# Side-chain changes in a minibinder against an ArpU family transcriptional regulator

The target is an ArpU family transcriptional regulator from Bacillaceae, or possibly one domain of it: MGQMELIDRTLSKRAKREVMRLMRSYGTLEAIIKSMSVDLPEQSMTVNYNPSEAQRSNQFNSGVENIVVMRDSLLQKKIQKEKLDIIYESVHDDQRKMWDLRFIQDYTDEQTMIQMNLTTNRKKYFKEKYELMGMIADAFYLW

The starting design is a minibinder of 64 residues: SFYQVLGEVESYIEQGDLEGALIALFYLIDSADEEDDKVSPEERRRRRREIRRARRSLRRAAAQ

This is the structural model for those sequences.
């Protein structure tokens, strides 16, 4: 344990909650992105905005603002998925299985340990869990 | 329970298993966070003191 500087590096309660939210979101992100993309197909990425033709500026501005908000929200979801894909594909098989069971399928820690045959090695289970959560926190700047 | 896990942290420190102690300490903090709304303010303060004490003990052990 030459890396004991980690003793002072714990996720806050809020950061922990956000890490878990991100990991849980991974199971539905592709479906959410596909659904949002129906409203904003790539071929229609150009906003039909013409200030010189805006006779009812309040309604027109509201429509343009809605499209921009939707595009930003879609972009944020795509970035989120891209980061999570990279981590998911790079982690060890045990950590990937843990992510699937504990966070996507919403098993408890005890249920996950049973499925991973780690009920007699709780130290290994929690080591893998906290390392995985730490990688998510690193990628999303949650420390 | 919180105090059972606290005993595990202390046991790992006594064994010289500092990685085990650190992992148990993280779990101790998680357990306290999950029960934050379920215990009295006095018990919450006591648990924070115990976590600080355990962290100091682990830090001292790591410095040796």
């Amino acid at each position: 344990m030459g890396q004991m500087e980690l003793i002072d590096r714990t996720l806050s309660k809020r950061a922990k909650r956000e890490v878990m939210r991100l990991m849980r979101s991974y199971g539905t992100l592709e479906a959410i992105i596909k659904s949002m993309s129906v409203d904003l197909p790539e071929q229609s990425m150009t906003v039909n905005y013409n200030p010189s033709e805006a006779q009812r500026s309040n309604q027109f501005n509201s429509g343009v603002e809605n499209i921009v908000v939707m595009r930003d929200s879609l972009l944020q979801k795509k970035i989120q998925k891209e980061k999570l894909d990279i981590i998911y594909e790079s982690v060890h098989d045990d950590q990937r299985k843990m992510w699937d069971l504990r966070f996507i399928q919403d098993y408890t820690d005890e249920q996950t340990m049973i499925q991973m045959n780690l009920t007699t090695n709780r130290k290994k289970y929690f080591k893998e869990k906290y390392e995985l959560m730490g990688m998510i926190a690193d990628a999303f700047y949650l420390w | 329970s919180f105090y059972q896990v606290l005993g595990e942290v202390e046991s790992y420190i006594e064994q010289g298993d500092l990685e085990g102690a650190l992992i148990a300490l993280f779990y101790l903090i998680d357990s306290a966070d999950e029960e934050d709304d379920k215990v009295s303010p006095e018990e919450r303060r006591r648990r924070r003191r115990e976590i600080r004490r355990a962290r100091r003990s682990l830090r001292r052990a790591a410095a040796q």

## The site

The binder's second helix lies across target Phe126, Tyr130 and Thr10. Around these residues, target Lys13, Lys16, Lys123 and Lys127 pair with acidic side chains on that helix and its flanking loops. The binder's third helix meets Met4, Ile7 and Asp8, near the start of the target chain.

All structures and effects on binding described here are computational predictions, and none has been measured. Each variant is built from the best design so far, called the reference, and is compared with it.

## Ile23 to Trp

With Ile23 changed to Trp, the binder is predicted to gain affinity over the starting design. In the second helix, Ile23 rests against target Lys123, Phe126 and Lys127. Trp gives up Lys123, keeps the others and reaches Tyr130 and Glu131, so its broad ring probably covers this partly aromatic surface better.

Elsewhere, binder Glu8 gains a salt bridge to target Arg122 and binder Ala24 meets target Phe126, while binder Glu19 loses its hold on target Lys127. Trp23 is carried forward.

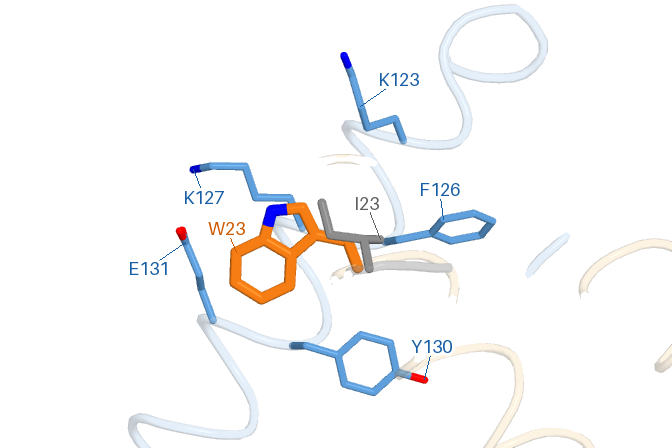
Ile23 to Trp, with the old side chain in gray, the new one in orange, and target Lys123, Phe126, Lys127, Tyr130 and Glu131 in blue. Here and below, any dashes link polar atoms that lie close in one sampled model; the description keeps to bonds found in a majority of the models.

## Asp33 to Glu

For Asp33 to Glu, the prediction is essentially no change in binding. Either acid at this second-helix position lies against target Lys13 and forms a salt bridge with Lys16. The flexible lysines can presumably accommodate the extra methylene group. The reference keeps Asp33.

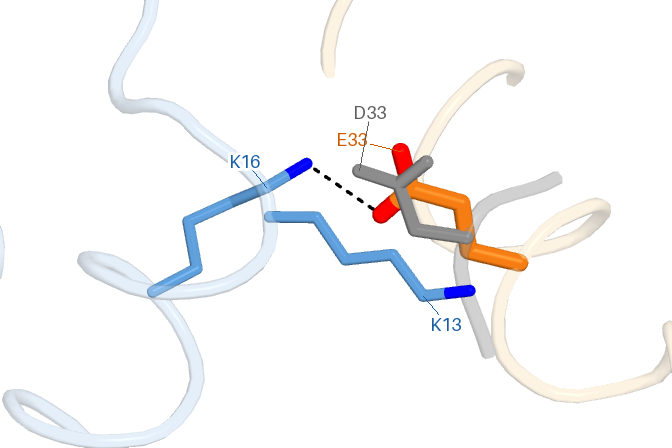
Asp33 to Glu, beside target Lys13 and Lys16.

## Leu58 to Pro

Leu58 to Pro is expected to be a major setback. Leu58, in the third helix, makes hydrophobic contact with target Ile7, and the variant cannot be placed reliably on the target. Proline lacks the amide hydrogen that a helix needs for its backbone bonding, so it may distort the helix as well as remove the contact. Leu58 stays.

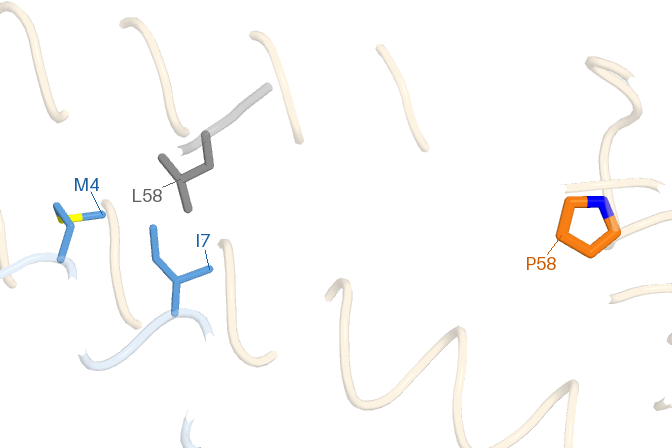
Leu58 to Pro, with the variant laid onto the reference's pose near target Met4 and Ile7.

## Asp37 to Glu

Computed binding strength for the Asp37 to Glu variant seems level with the reference. Asp37 sits in a binder loop and only grazes target Lys13, while Glu finds no consistent partner. There is apparently little to lose here, and the change is not kept.

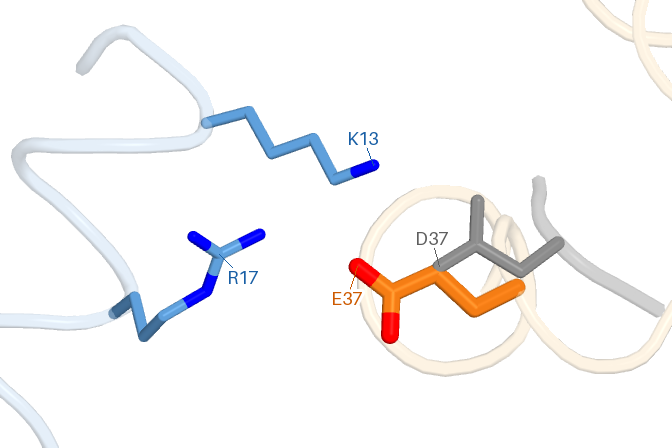
Asp37 to Glu, with target Lys13 and Arg17.

## Glu34 to Phe

The Glu34 to Phe variant is modelled as a weaker binder than the reference. Glu34, in the second helix, hardly reaches target Arg102. Phe settles against target Lys13, Lys16 and Met20, but packing is lost between binder Glu8 and target Arg122, and between binder Tyr27 and target Tyr130.

Those losses, or the removal of an acid near basic residues, may outweigh the new contacts. The reference keeps Glu34.

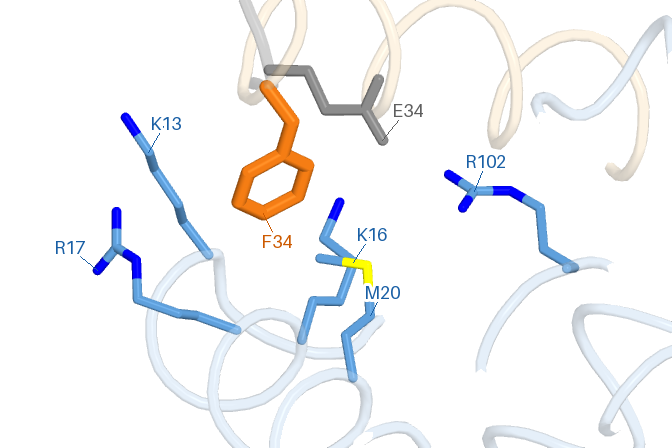
Glu34 to Phe, among target Lys13, Lys16, Arg17, Met20 and Arg102.

## Asp30 to Ile

After Asp30 is changed to Ile, the binder shows a large predicted loss in affinity. From the second helix, Asp30 lies against target Lys16 and Tyr130, making a salt bridge to the lysine and a hydrogen bond to the tyrosine. An Ile side chain can make neither bond, which may be why no dependable bound arrangement emerges. Asp30 stays.

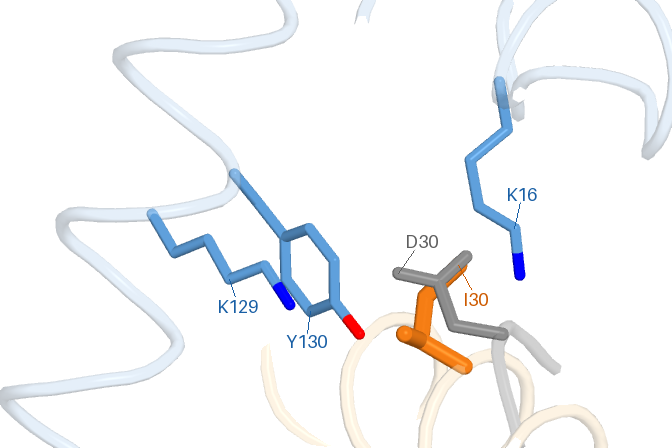
Asp30 to Ile, with target Lys16, Lys129 and Tyr130.

## Asp17 to Thr

The computed effect of Asp17 to Thr is a steep decrease in binding. Asp17, in the loop before the second helix, forms a salt bridge with target Lys123. With Thr, the binder's position on the target is uncertain. The missing charge is a plausible cause, though a branched side chain could also alter the loop. The change is dropped.

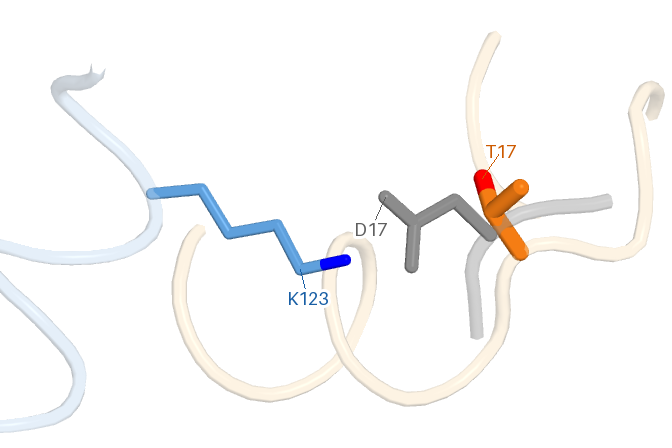
Asp17 to Thr, next to target Lys123.

## Arg59 to Lys

Arg59 to Lys is predicted to be a wash. Arg59, in the third helix, forms a salt bridge with target Asp8. Lys preserves it and also leans on target Ile7, to no evident benefit. This suggests that either positive side chain can serve, and the reference retains Arg59.

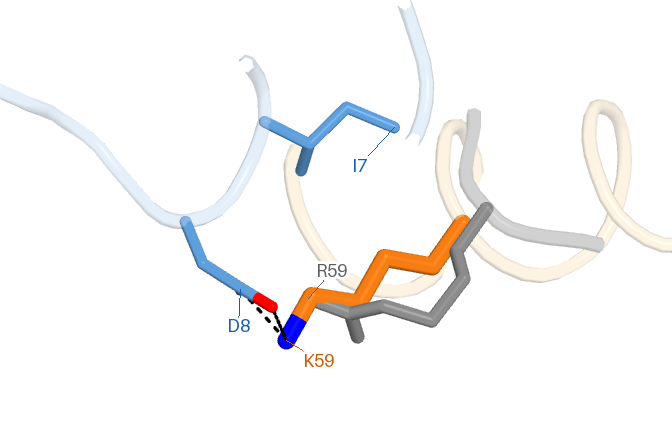
Arg59 to Lys, with target Ile7 and Asp8.

## Asp17 to Asn

Predicted binding strength for the Asp17 to Asn variant is far lower than for the reference. Asn has nearly the shape of Asp but no charge to pair with target Lys123, and again there is no trustworthy model of the complex. Since Thr and Asn both fare so poorly, charge is probably what this loop position supplies. Asp17 stays.

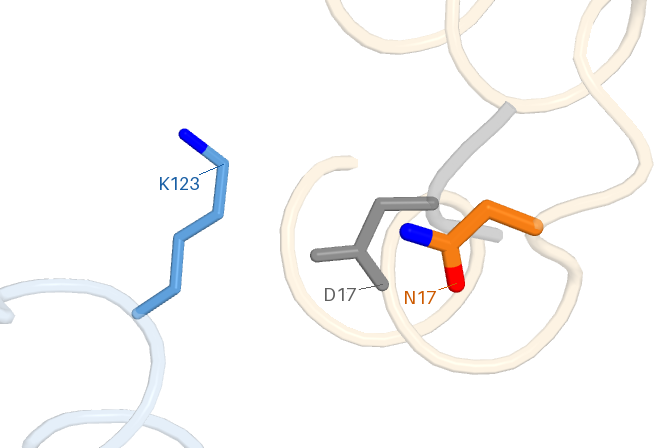
Asp17 to Asn, next to target Lys123.

## Arg55 to Tyr

The Arg55 to Tyr variant is expected to bind the target less well than the reference. Arg55 extends from the third helix to lie along target Ile7 and hydrogen bond to its backbone. Tyr only brushes target Ile7 and Asp8, perhaps because a rigid ring cannot follow the path of the long, flexible arginine. Arg55 is retained.

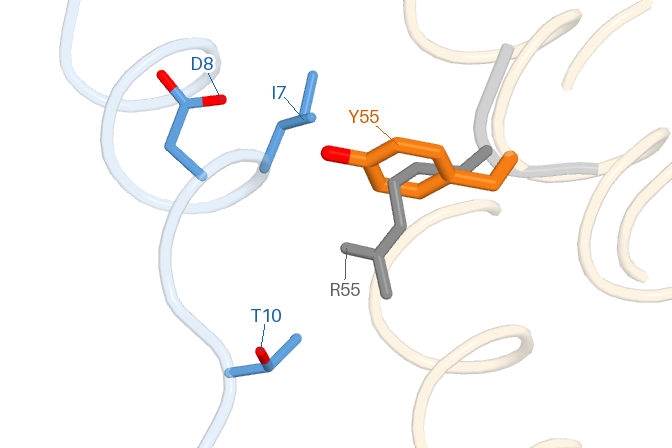
Arg55 to Tyr, near target Ile7, Asp8 and Thr10.

## Asp30 to Asn

Changing Asp30 to Asn brings a large loss in predicted affinity. The variant has no reliable placement, so its contacts cannot be read. Asn could in principle still hydrogen bond to target Tyr130, but it cannot form the salt bridge with target Lys16. Together with the Ile result, this points to a need for the carboxylate itself, and Asp30 stays.

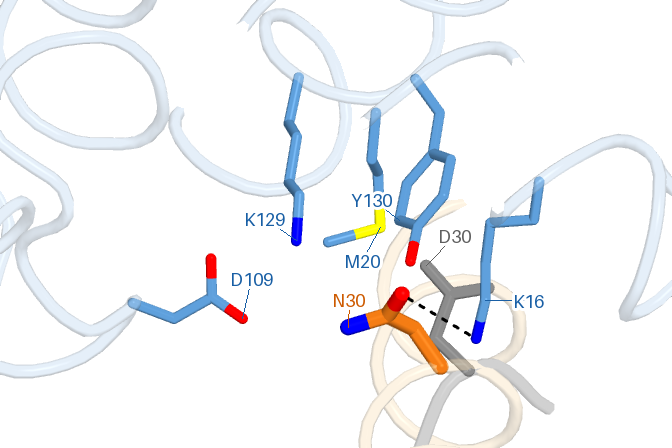
Asp30 to Asn, among target Lys16, Met20, Asp109, Lys129 and Tyr130.

## Tyr27 to Asn

For Tyr27 to Asn, the prediction is an increase in binding. Tyr27, in the second helix, touches target Asp109, Phe126 and Tyr130. The smaller Asn still packs against Phe126, and its backbone hydrogen bonds to Tyr130. Binder Glu19 also comes against target Lys123, while binder Glu8, Tyr12 and Trp23 lose packing with target Arg122, Lys123 and Glu131, respectively.

Less bulk may let the helix sit more comfortably, but the contacts do not clearly explain the gain. Asn27 joins Trp23 in the reference.

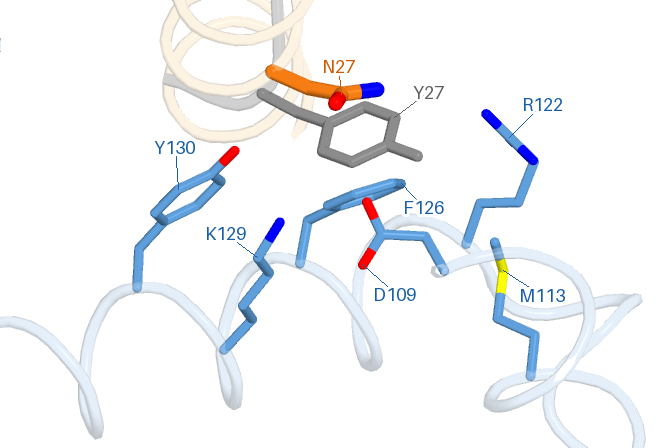
Tyr27 to Asn, with target Asp109, Met113, Arg122, Phe126, Lys129 and Tyr130.

## Phe26 to Tyr

Phe26 to Tyr is computed to be an improvement. Both rings reach from the second helix to target Thr10 and Tyr130, but Tyr adds hydrogen bonds to the backbone of target Leu6 and Arg9. Binder Glu19 and Trp23 also regain contact with target Lys127 and Glu131, respectively.

The hydroxyl likely helps by satisfying polar backbone groups while the ring keeps its packing. Tyr26 is carried forward.

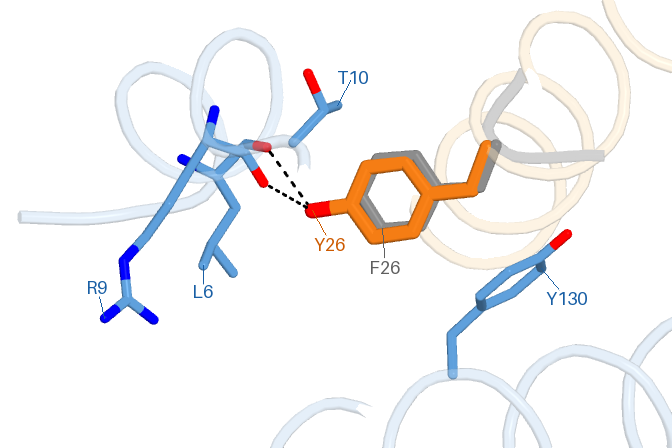
Phe26 to Tyr, with target Leu6, Arg9, Thr10 and Tyr130.

## Leu22 to Gln

Modelled binding strength for the Leu22 to Gln variant seems lower than for the reference. Leu22, in the second helix, nestles against target Leu6 and Ile7, whereas Gln holds only Leu6. Binder Ile29 also loses its packing with target Thr10, as does binder Arg55 with target Ile7. A polar amide is probably a poor match for this hydrophobic patch, and Leu22 stays.

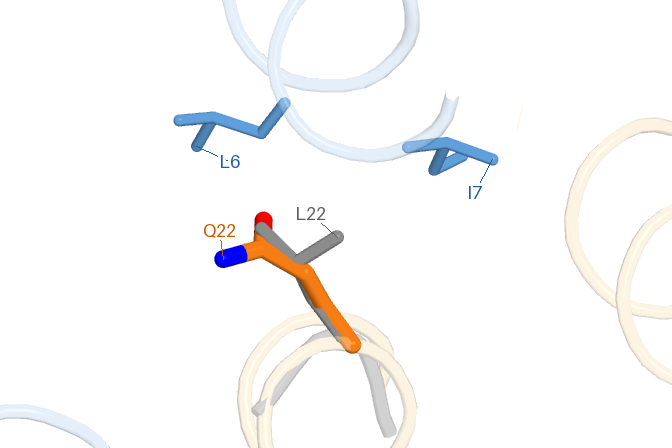
Leu22 to Gln, beside target Leu6 and Ile7.

## Asp37 to Leu

The Asp37 to Leu variant is predicted to be about as good a binder as the reference. Neither residue makes lasting contact with the target from this loop. With both Glu and Leu tolerated, the position appears to contribute little to binding. The reference is unchanged.

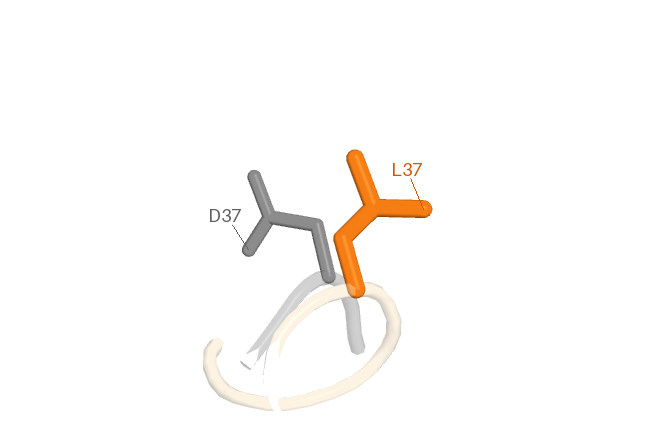
Asp37 to Leu, with no target residue close enough to be drawn.

## Arg59 to Pro

With Arg59 changed to Pro, the binder is expected to lose affinity. The salt bridge to target Asp8 disappears, and Pro has no stable contact of its own. Binder Leu22 and Ile29 come away from target Ile7 and Thr10, respectively. Binder Tyr26 loses its hydrogen bond to target Leu6, although its backbone gains one to target Tyr130.

Because Lys is tolerated here, the cost plausibly comes from lost charge, a disturbed helix or both. Arg59 stays.

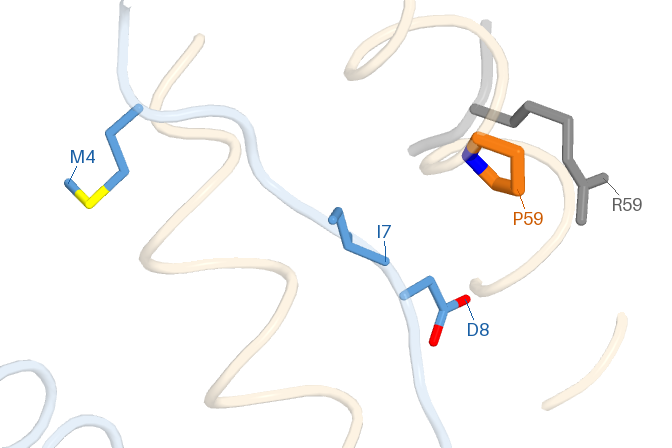
Arg59 to Pro, near target Met4, Ile7 and Asp8.

## Trp23 to Ile

The computed effect of Trp23 to Ile, a return to the starting residue, is a large decrease in binding. Ile still touches target Phe126 and Lys127 but falls short of Tyr130 and Glu131. Binder Asp30 loses a salt bridge that it makes to target Lys129 in the reference, and binder Asp17 and Ile29 lose packing with target Lys123 and Thr10, respectively.

A restored salt bridge between binder Glu19 and target Lys127 does not compensate. The large ring seems to help seat the surrounding interface, and Trp23 is retained.

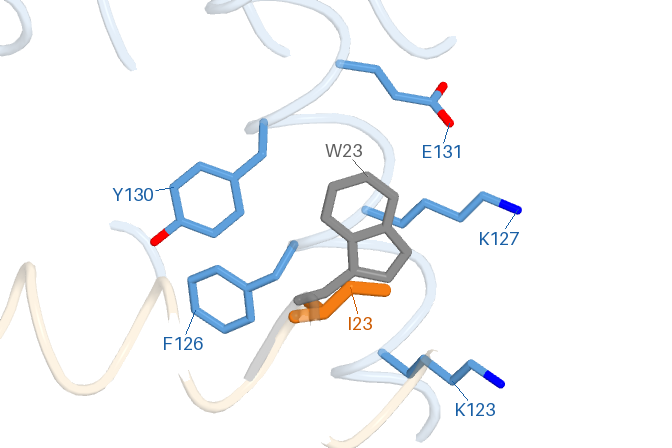
Trp23 to Ile, with target Lys123, Phe126, Lys127, Tyr130 and Glu131.

## Glu19 to Ala

Glu19 to Ala is predicted to be a setback. Early in the second helix, Glu19 lies against target Lys123 and Lys127, but also near the like charge of target Glu131. Ala removes that possible repulsion and makes only glancing contact with target Gln3 and Lys123. Contact with the lysines appears to be worth more than the relief, so Glu19 stays.

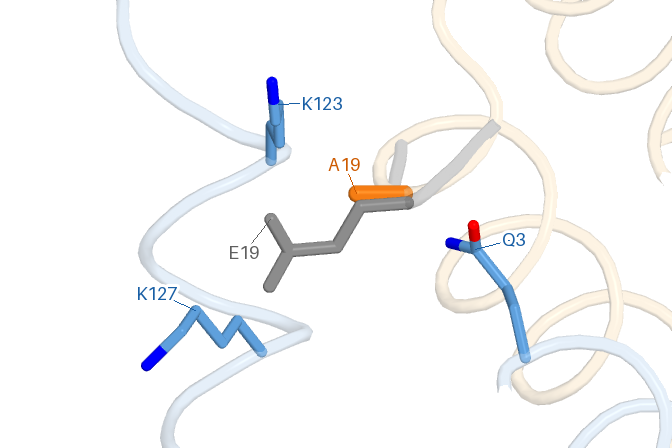
Glu19 to Ala, near target Gln3, Lys123 and Lys127.

## The final design

The best design overall combines Ile23 to Trp, Phe26 to Tyr and Tyr27 to Asn: SFYQVLGEVESYIEQGDLEGALWALYNLIDSADEEDDKVSPEERRRRRREIRRARRSLRRAAAQ

All three changes lie in the second helix. The design is predicted to bind far better than the starting one, and its interface is modelled with confidence.

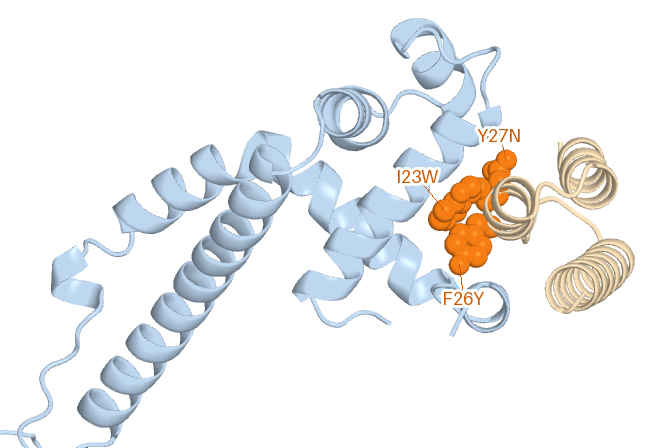
The whole final complex, with the target in pale blue, the binder in pale orange and the side chains that differ from the start as orange spheres.

## What this target wants from a binder

At the center of the interface, the predictions favor Trp at binder position 23, spanning target Phe126, Lys127, Tyr130 and Glu131. They favor Tyr at 26, where it combines ring packing with hydrogen bonds to the target backbone. Size alone is no guide, since Asn is preferred to Tyr at 27.

Facing the target's lysines, the predictions favor acids. Binder Asp17 pairs with target Lys123, and binder Asp30 with target Lys16 and Lys129. Even Asn is a very poor substitute at either position. Glu is preferred to Ala at binder position 19, either acid serves at 33, and 37 accepts both alternatives tried.

Near the start of the target chain, the favored arrangement has binder Leu22 and Leu58 against target Ile7, binder Arg55 bonded to that residue's backbone, and Arg or Lys at binder position 59 opposite target Asp8.

In the binder, the predictions argue most strongly against neutralizing Asp17 or Asp30, shrinking Trp23 to Ile, or placing Pro at 58. They also disfavor Pro at 59, Gln at 22, Tyr at 55 and Phe at 34.